A binder for this site on the rheacalcin-2-like protein of Haliaeetus faces a mixed chemical problem. Tryptophan and phenylalanine rings offer greasy surface to cover, but they sit among charged side chains and loops whose polar groups are costly to bury without a partner.

Target sequence: MMGLTRTLSLGLLGCLLLVPWLHGQEPAACAWGWVPFEDGCYGFFPRELSWRRAEAFCQRFGMGTHLASVHSVEEHRAIISLLSSSHSSEDSEEEEDWDDGIWIGLHRPLGSRHWQWSDSSEVNYGSWHRQPGPRRRACAALQDAADFMMWYSDTCADRKPFICKSSA

The starting design is a 75-residue minibinder: SVAEIIRALSAMGDELDRELDEERRQLAALASKLGSKKAQRRIMKEYDDAATDAKTALQLIIFAFKPLKRELDAQ

In silico complex, binder last:
């Protein structure tokens, strides 16, 4: 009786330690260097690439990884928080009047009148600094001068740092 | 297990971060001896780009295990 109870207790403890891994009940299972928010994982990449090359770079992390879409003010704040962590050492001497920005997954392809997320999710949130004009191919970036609270449209060929989003 | 491999690679990532930060501090101190702030900024940017590339390579290696994890989870 006592030996069976001890054996069952040790086995139950072992199972309890493993069950979270088996049920997918994990800390927001983001890979090293990626930051969790809800059911997504976000990575900031300071390497400057054109929008198209940045999107292709994100996809190297798998089919479900794209330039980040943003669907709520809460998600937007999480991205801003990630950027603050990544820029903890700010160089105030470098602030020339450049149009600094960080690519997100929003773009308007040639022949389309509508903005689209590269991950094909619904466009249901926006935070434009200035409403973009309706007839140009364009890509969207978070504006450094607005502490990334606002978006602006820019030429997709411009090279910028970027944010990838992956599902957990 | 795949989880153990990912955990080991993530621990390597944490150590890489610490080593790159320490070497960055040493490089910055040496670069401050140059007479040109422009040269200092260029040197530090080249280091930061290389450090980013090293960390990104590790992230890609870790992600290479995602297809295997997905296959095992499908069982």
């Amino acid at each position: 009786m006592m030996g069976l109870t001890r054996t069952l207790s040790l086995g139950l403890l072992g199972c309890l330690l493993l069950v979270p891994w088996l049920h997918g009940q994990e800390p927001a299972a983001c890979a090293w260097g990626w930051v969790p928010f809800e059911d997504g994982c976000y990575g900031f990449f300071p390497r400057e690439l054109s929008w198209r090359r940045a999107e292709a770079f994100c996809q190297r992390f798998g089919m479900g990884t794209h330039l980040a879409s943003v669907h709520s003010v809460e998600e937007h704040r999480a991205i801003i928080s990630l950027l603050s962590s990544s820029h903890s050492s700010e160089d105030s001497e470098e602030e020339e009047d450049w149009d600094d920005g960080i690519w997100i997954g929003l773009h308007r392809p040639l022949g389309s009148r509508h903005w689209q997320w590269s991950d094909s999710s619904e466009v249901n949130y926006g935070s434009w600094h200035r409403q973009p004009g309706p007839r140009r191919r364009a890509c969207a970036a978070l504006q450094d001068a607005a502490d990334f609270m606002m978006w602006y449209s820019d030429t997709c060929a411009d090279r910028k740092p970027f944010i990838c989003k992956s599902s957990a | 297990s795949v989880a153990e491999i990912i955990r080991a690679l993530s621990a390597m990532g944490d150590e890489l971060d610490r080593e790159l930060d320490e070497e960055r501090r040493q490089l910055a101190a040496l670069a401050s001896k140059l007479g040109s702030k422009k040269a200092q900024r260029r040197i530090m940017k080249e280091y930061d780009d290389a450090a980013t590339d090293a960390k990104t390579a590790l992230q890609l290696i870790i992600f290479a295990f995602k297809p295997l994890k997905r296959e095992l989870d499908a069982q």

Every structure and every verdict on binding here is computed rather than measured. The binder's first helix meets the target's loop residue W32, while its second runs past W32, W34, F57, R60 and F61. Each mutant is built on and compared with the incumbent, the best design so far.

## Mutant 1: G13->M

Set against the starting design, G13->M is predicted to bind far worse. The binder's G13, in the first helix, grazes the target's W32, and with methionine no reliable pose emerges. Glycine probably leaves room for the indole ring that a long side chain would fill.

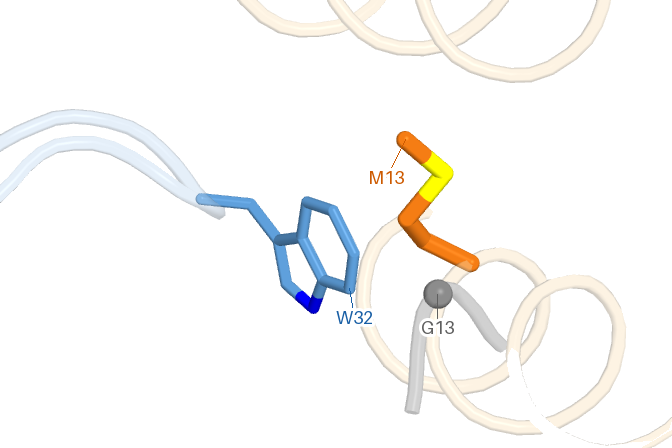
G13->M beside the target's W32, with the old side chain in gray, the new one in orange and target residues in blue. These views use one predicted model apiece and draw its polar contacts as dashes; the discussion ignores those that don't recur across predictions.

## Mutant 2: A3->D

With A3->D, predicted binding holds. Neither residue makes lasting contact with the target from this spot at the start of the first helix, so the added charge seems to matter little. The incumbent stays.

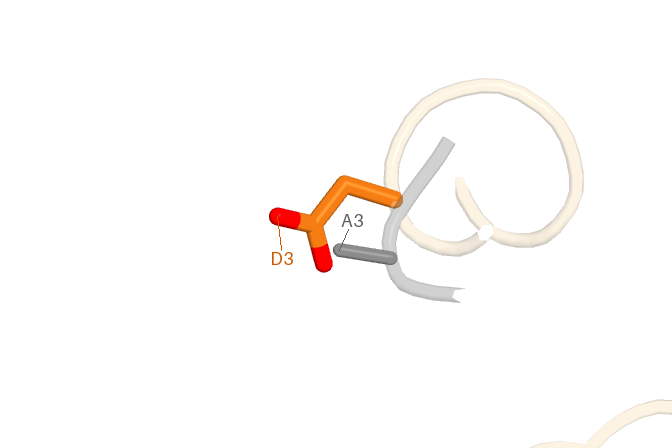
A3->D, with no target residue near enough to draw.

## Mutant 3: G13->I/D14->L/Q59->M

According to the prediction, G13->I/D14->L/Q59->M binds far worse than the incumbent. No credible complex forms. All three original residues meet the target's W32, D14 through a hydrogen bond that leucine cannot make. Blame cannot be assigned, though crowding at position 13 would fit the first mutant too.

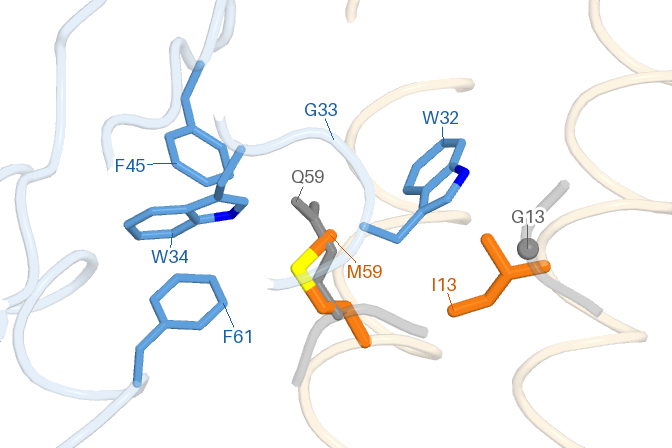
Q59->M and G13->I among the target's W32, G33, W34, F45 and F61.

## Mutant 4: Q59->M

The computed verdict on Q59->M alone is improved binding. In the second helix, Q59 rests against the target's W32 and F61. Methionine keeps both and adds G33 and F45, suggesting that this aromatic hollow prefers a nonpolar occupant to an amide. The previous loss therefore points to the first-helix mutations, and this mutant becomes the incumbent.

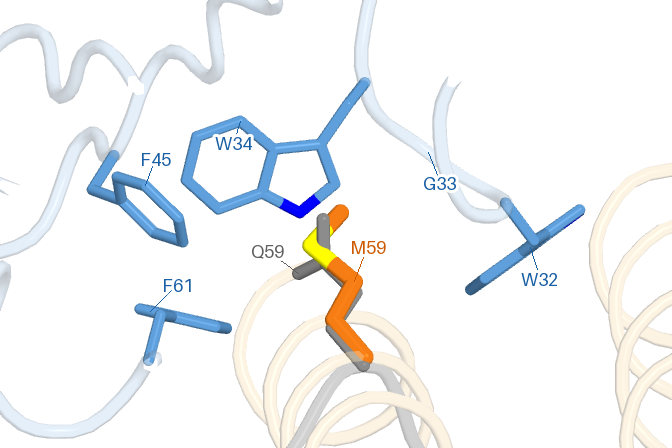
Q59->M with the target's W32, G33, W34, F45 and F61.

## Mutant 5: R24->A/L58->D/F63->N

R24->A/L58->D/F63->N is expected to make a far looser binder, and it yields no dependable pose. The binder's R24 has no steady partner on the target, but L58 lies against W32, and F63 against A31, W34 and F61. Making two hydrophobic contacts polar is a plausible cause, although neither is isolated.

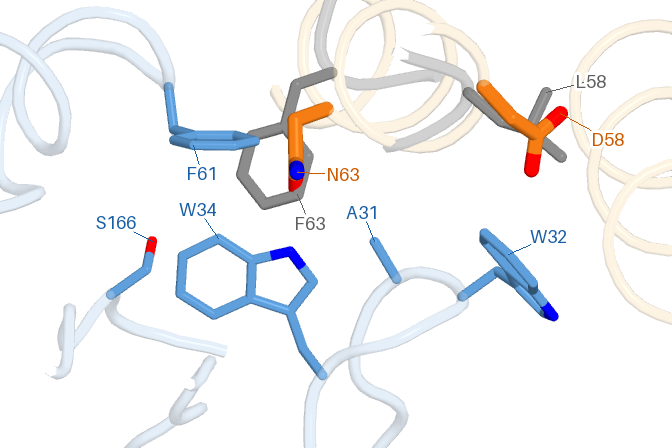
F63->N and L58->D with the target's A31, W32, W34 and F61.

## Mutant 6: K66->M

Compared with the incumbent, K66->M is superior in modelled binding. The lysine, late in the second helix, only brushes the target's S167, and methionine finds no steady partner, so the contacts do not explain the gain. The new incumbent carries M59 and M66.

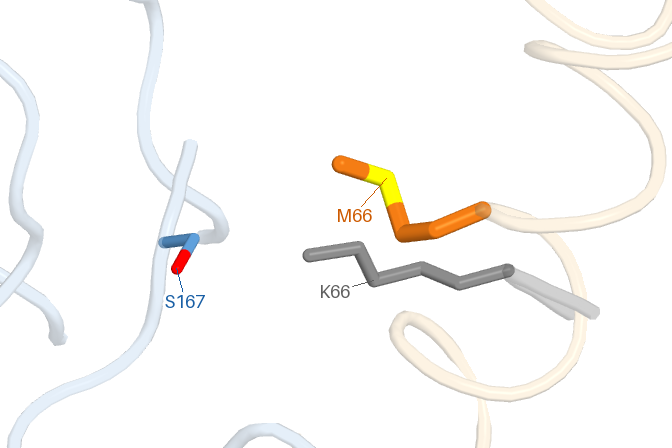
K66->M near the target's S167.

## Mutant 7: K37->R

Under K37->R, predicted binding is essentially unchanged. In the incumbent, the second helix's K37 makes only glancing contact with the target's E93, whereas arginine leans on E94 and forms a salt bridge with it. Water may compete too well for that pair to pay, and lysine stays.

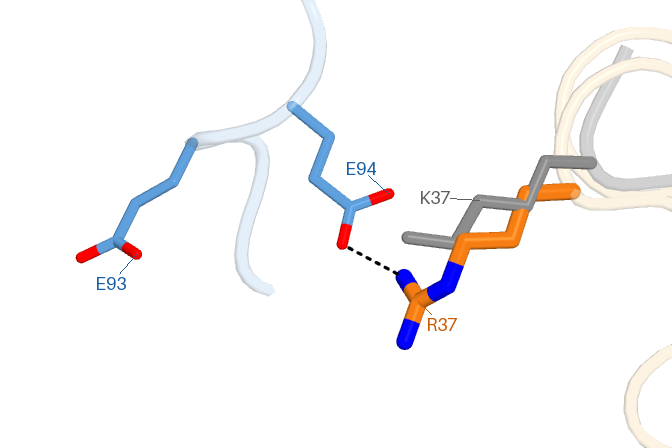
K37->R with the target's E93 and E94.

## Mutant 8: L58->M

The prediction has L58->M binding worse than the incumbent. Both side chains lie against the target's W32, but the pose shifts with methionine. Branched leucine may seat the ring better than a flexible chain does, so hydrophobicity alone appears insufficient here.

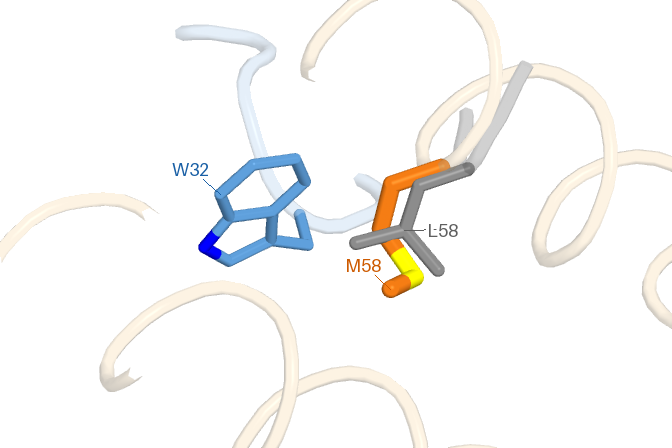
L58->M beside the target's W32.

## Mutant 9: K37->F/L60->F/F63->T

The computed verdict on K37->F/L60->F/F63->T is about the same binding. The binder's F37 has no lasting contact. Its F60 adds the target's F57 to leucine's partners, R60 and F61, while T63 keeps F61 but gives up A31 and W34. The binder also loses its D53 salt bridge to the target's R47 and its M59 contact with F61. Gains and losses may cancel, and the incumbent stands.

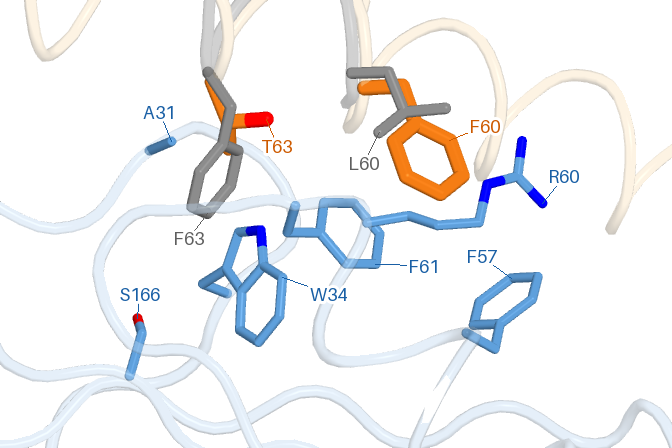
F63->T and L60->F with the target's A31, W34, F57, R60 and F61.

## Mutant 10: D14->N/D17->Q/L58->M

D14->N/D17->Q/L58->M is predicted to be a looser binder. Contacts with the target's W32 look much the same: N14 keeps the hydrogen bond, Q17 skims the ring as aspartate does, and M58 rests on it. Since L58->M is unfavorable alone, it is the leading suspect.

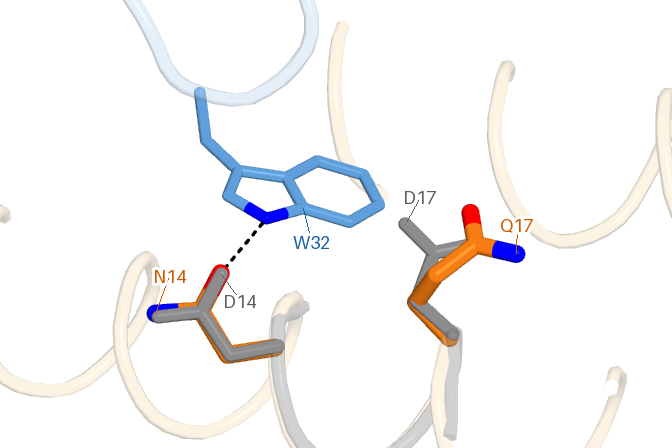
D14->N and D17->Q beside the target's W32.

## Mutant 11: K55->P

Against the incumbent, K55->P proves far inferior in predicted binding, with no trustworthy pose. The binder's K55 lies along the target's W32, presumably using its hydrocarbon stem. Proline removes that stem and, lacking a backbone NH, probably also distorts the second helix in mid-interface.

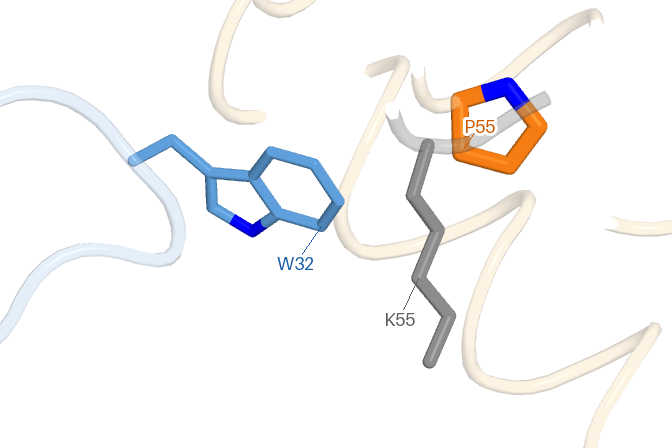
K55->P beside the target's W32.

## Mutant 12: K37->H/K55->Y/L60->Y

With K37->H/K55->Y/L60->Y, computed binding worsens sharply and no convincing complex remains. The binder's K37 is marginal to the interface, but K55 covers the target's W32, and L60 meets the target's R60 and F61. Either tyrosine might fit poorly or bury an unpaired hydroxyl; this mutant cannot separate them.

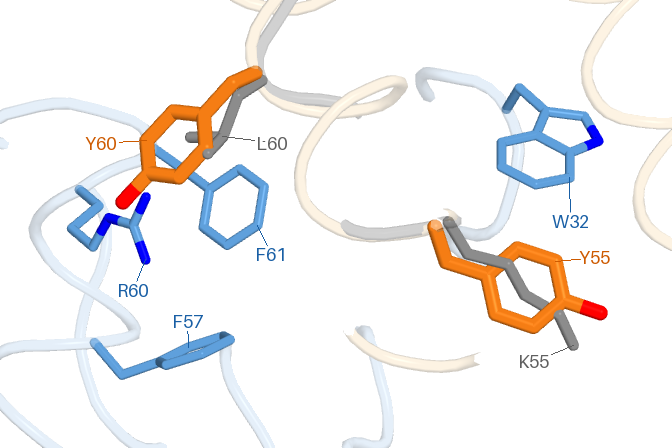
L60->Y and K55->Y with the target's W32, F57, R60 and F61.

## Mutant 13: D14->N

According to the prediction, D14->N binds much as the incumbent does, and it is not kept. Asparagine preserves the hydrogen bond to the target's W32, so the charge appears dispensable. This strengthens the case against L58->M in mutant 10, though D17->Q remains untested alone.

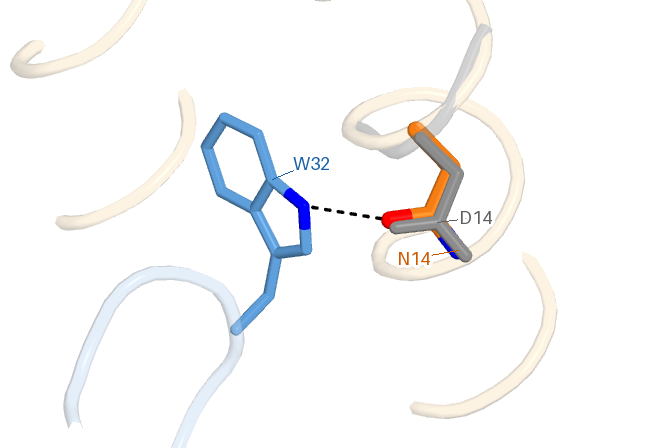
D14->N beside the target's W32.

## Mutant 14: M59->W

The modelled verdict on M59->W is improved binding. Methionine here contacts the target's W32, G33, W34, F45 and F61. Tryptophan keeps all but G33 and adds a hydrogen bond to the W32 backbone, so it seems to satisfy both the aromatic hollow and its polar rim.

Nearby, the binder's D17 replaces D14 in hydrogen bonding to W32. Its T56 gains the target's F61 and its F63 gains the target's M63, while its T52 leaves the target's P46. The incumbent now carries W59 and M66.

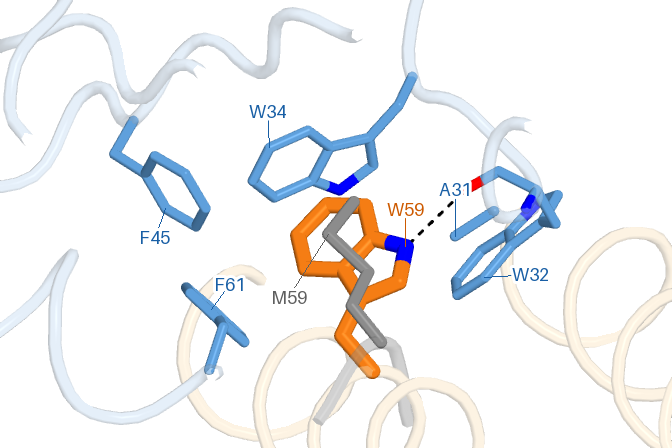
M59->W among the target's A31, W32, W34, F45 and F61.

## Mutant 15: F63->Y

F63->Y is expected to bind far more loosely, and no reliable pose is found. The binder's F63 nestles against the target's A31, W34, F61 and M63. Tyrosine adds only a hydroxyl, which may lack room at the ring's tip. The smaller threonine in mutant 9 fits that reading better than a simple ban on polar groups.

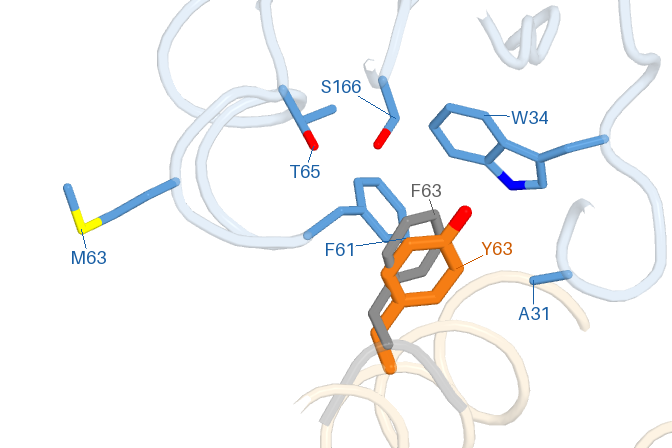
F63->Y with the target's A31, W34, F61, M63, T65 and S166.

## Mutant 16: S10->N/A57->E/A64->S

Set against the incumbent, S10->N/A57->E/A64->S comes out superior in predicted binding. In the first helix, S10 by now only grazes the target's W32, whereas asparagine contacts A31 and W32 and hydrogen bonds to the W32 backbone. In the second, neither alanine has a steady partner; E57 brushes the target's R60 and S64 stays unengaged. The binder's F63 loses the target's A31. N10 offers the clearest rationale, but no mutation is isolated, and all three are kept.

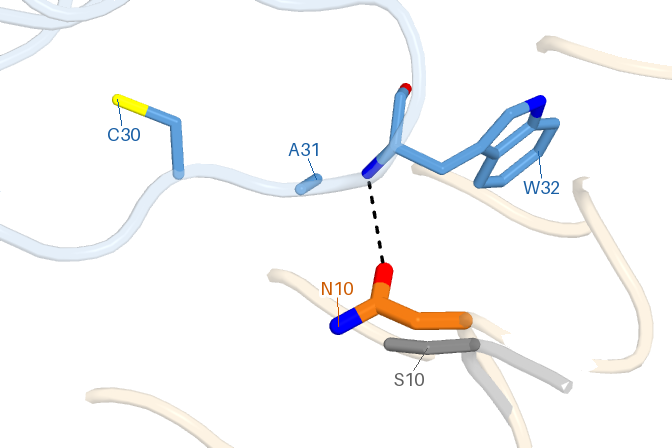
S10->N with the target's C30, A31 and W32.

## What this target wants

The best design carries S10->N/A57->E/Q59->W/A64->S/K66->M and is predicted to bind far better than the start, with a confidently modelled interface.

Final sequence: SVAEIIRALNAMGDELDRELDEERRQLAALASKLGSKKAQRRIMKEYDDAATDAKTELWLIIFSFMPLKRELDAQ

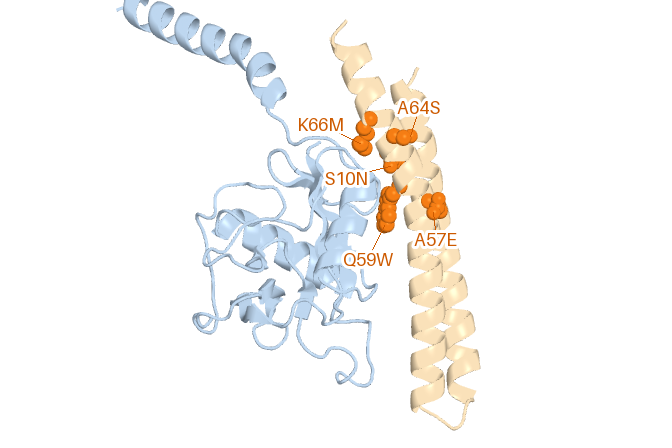
The final complex, with the target in pale blue, the binder in pale orange and side chains that differ from the start as orange spheres.

The predictions favor surrounding the target's W32 with both helices. On the binder, that means glycine at 13, polar partners such as N10 and D17, and packing from K55, L58 and I62. Position 59 does best with tryptophan, which reaches the target's W34, F45 and F61 while hydrogen bonding to the W32 backbone.

The binder's T56, L60 and F63 cover the target's F61, and its M66, which ends up against the target's A31 and M63, is preferred to lysine. Further out, the binder's D53 and R41 pair with the target's R47 and E94, and its R70 hydrogen bonds to the backbone of S167 and A168, though these go untested. Swapping lysine for arginine at 37 brings no predicted benefit.

The predictions argue against bulk at binder position 13, proline at 55, replacing leucine at 58 and tyrosine at 63. They favor side chains that fit closely around the target's rings and give its loop backbone a hydrogen-bond partner.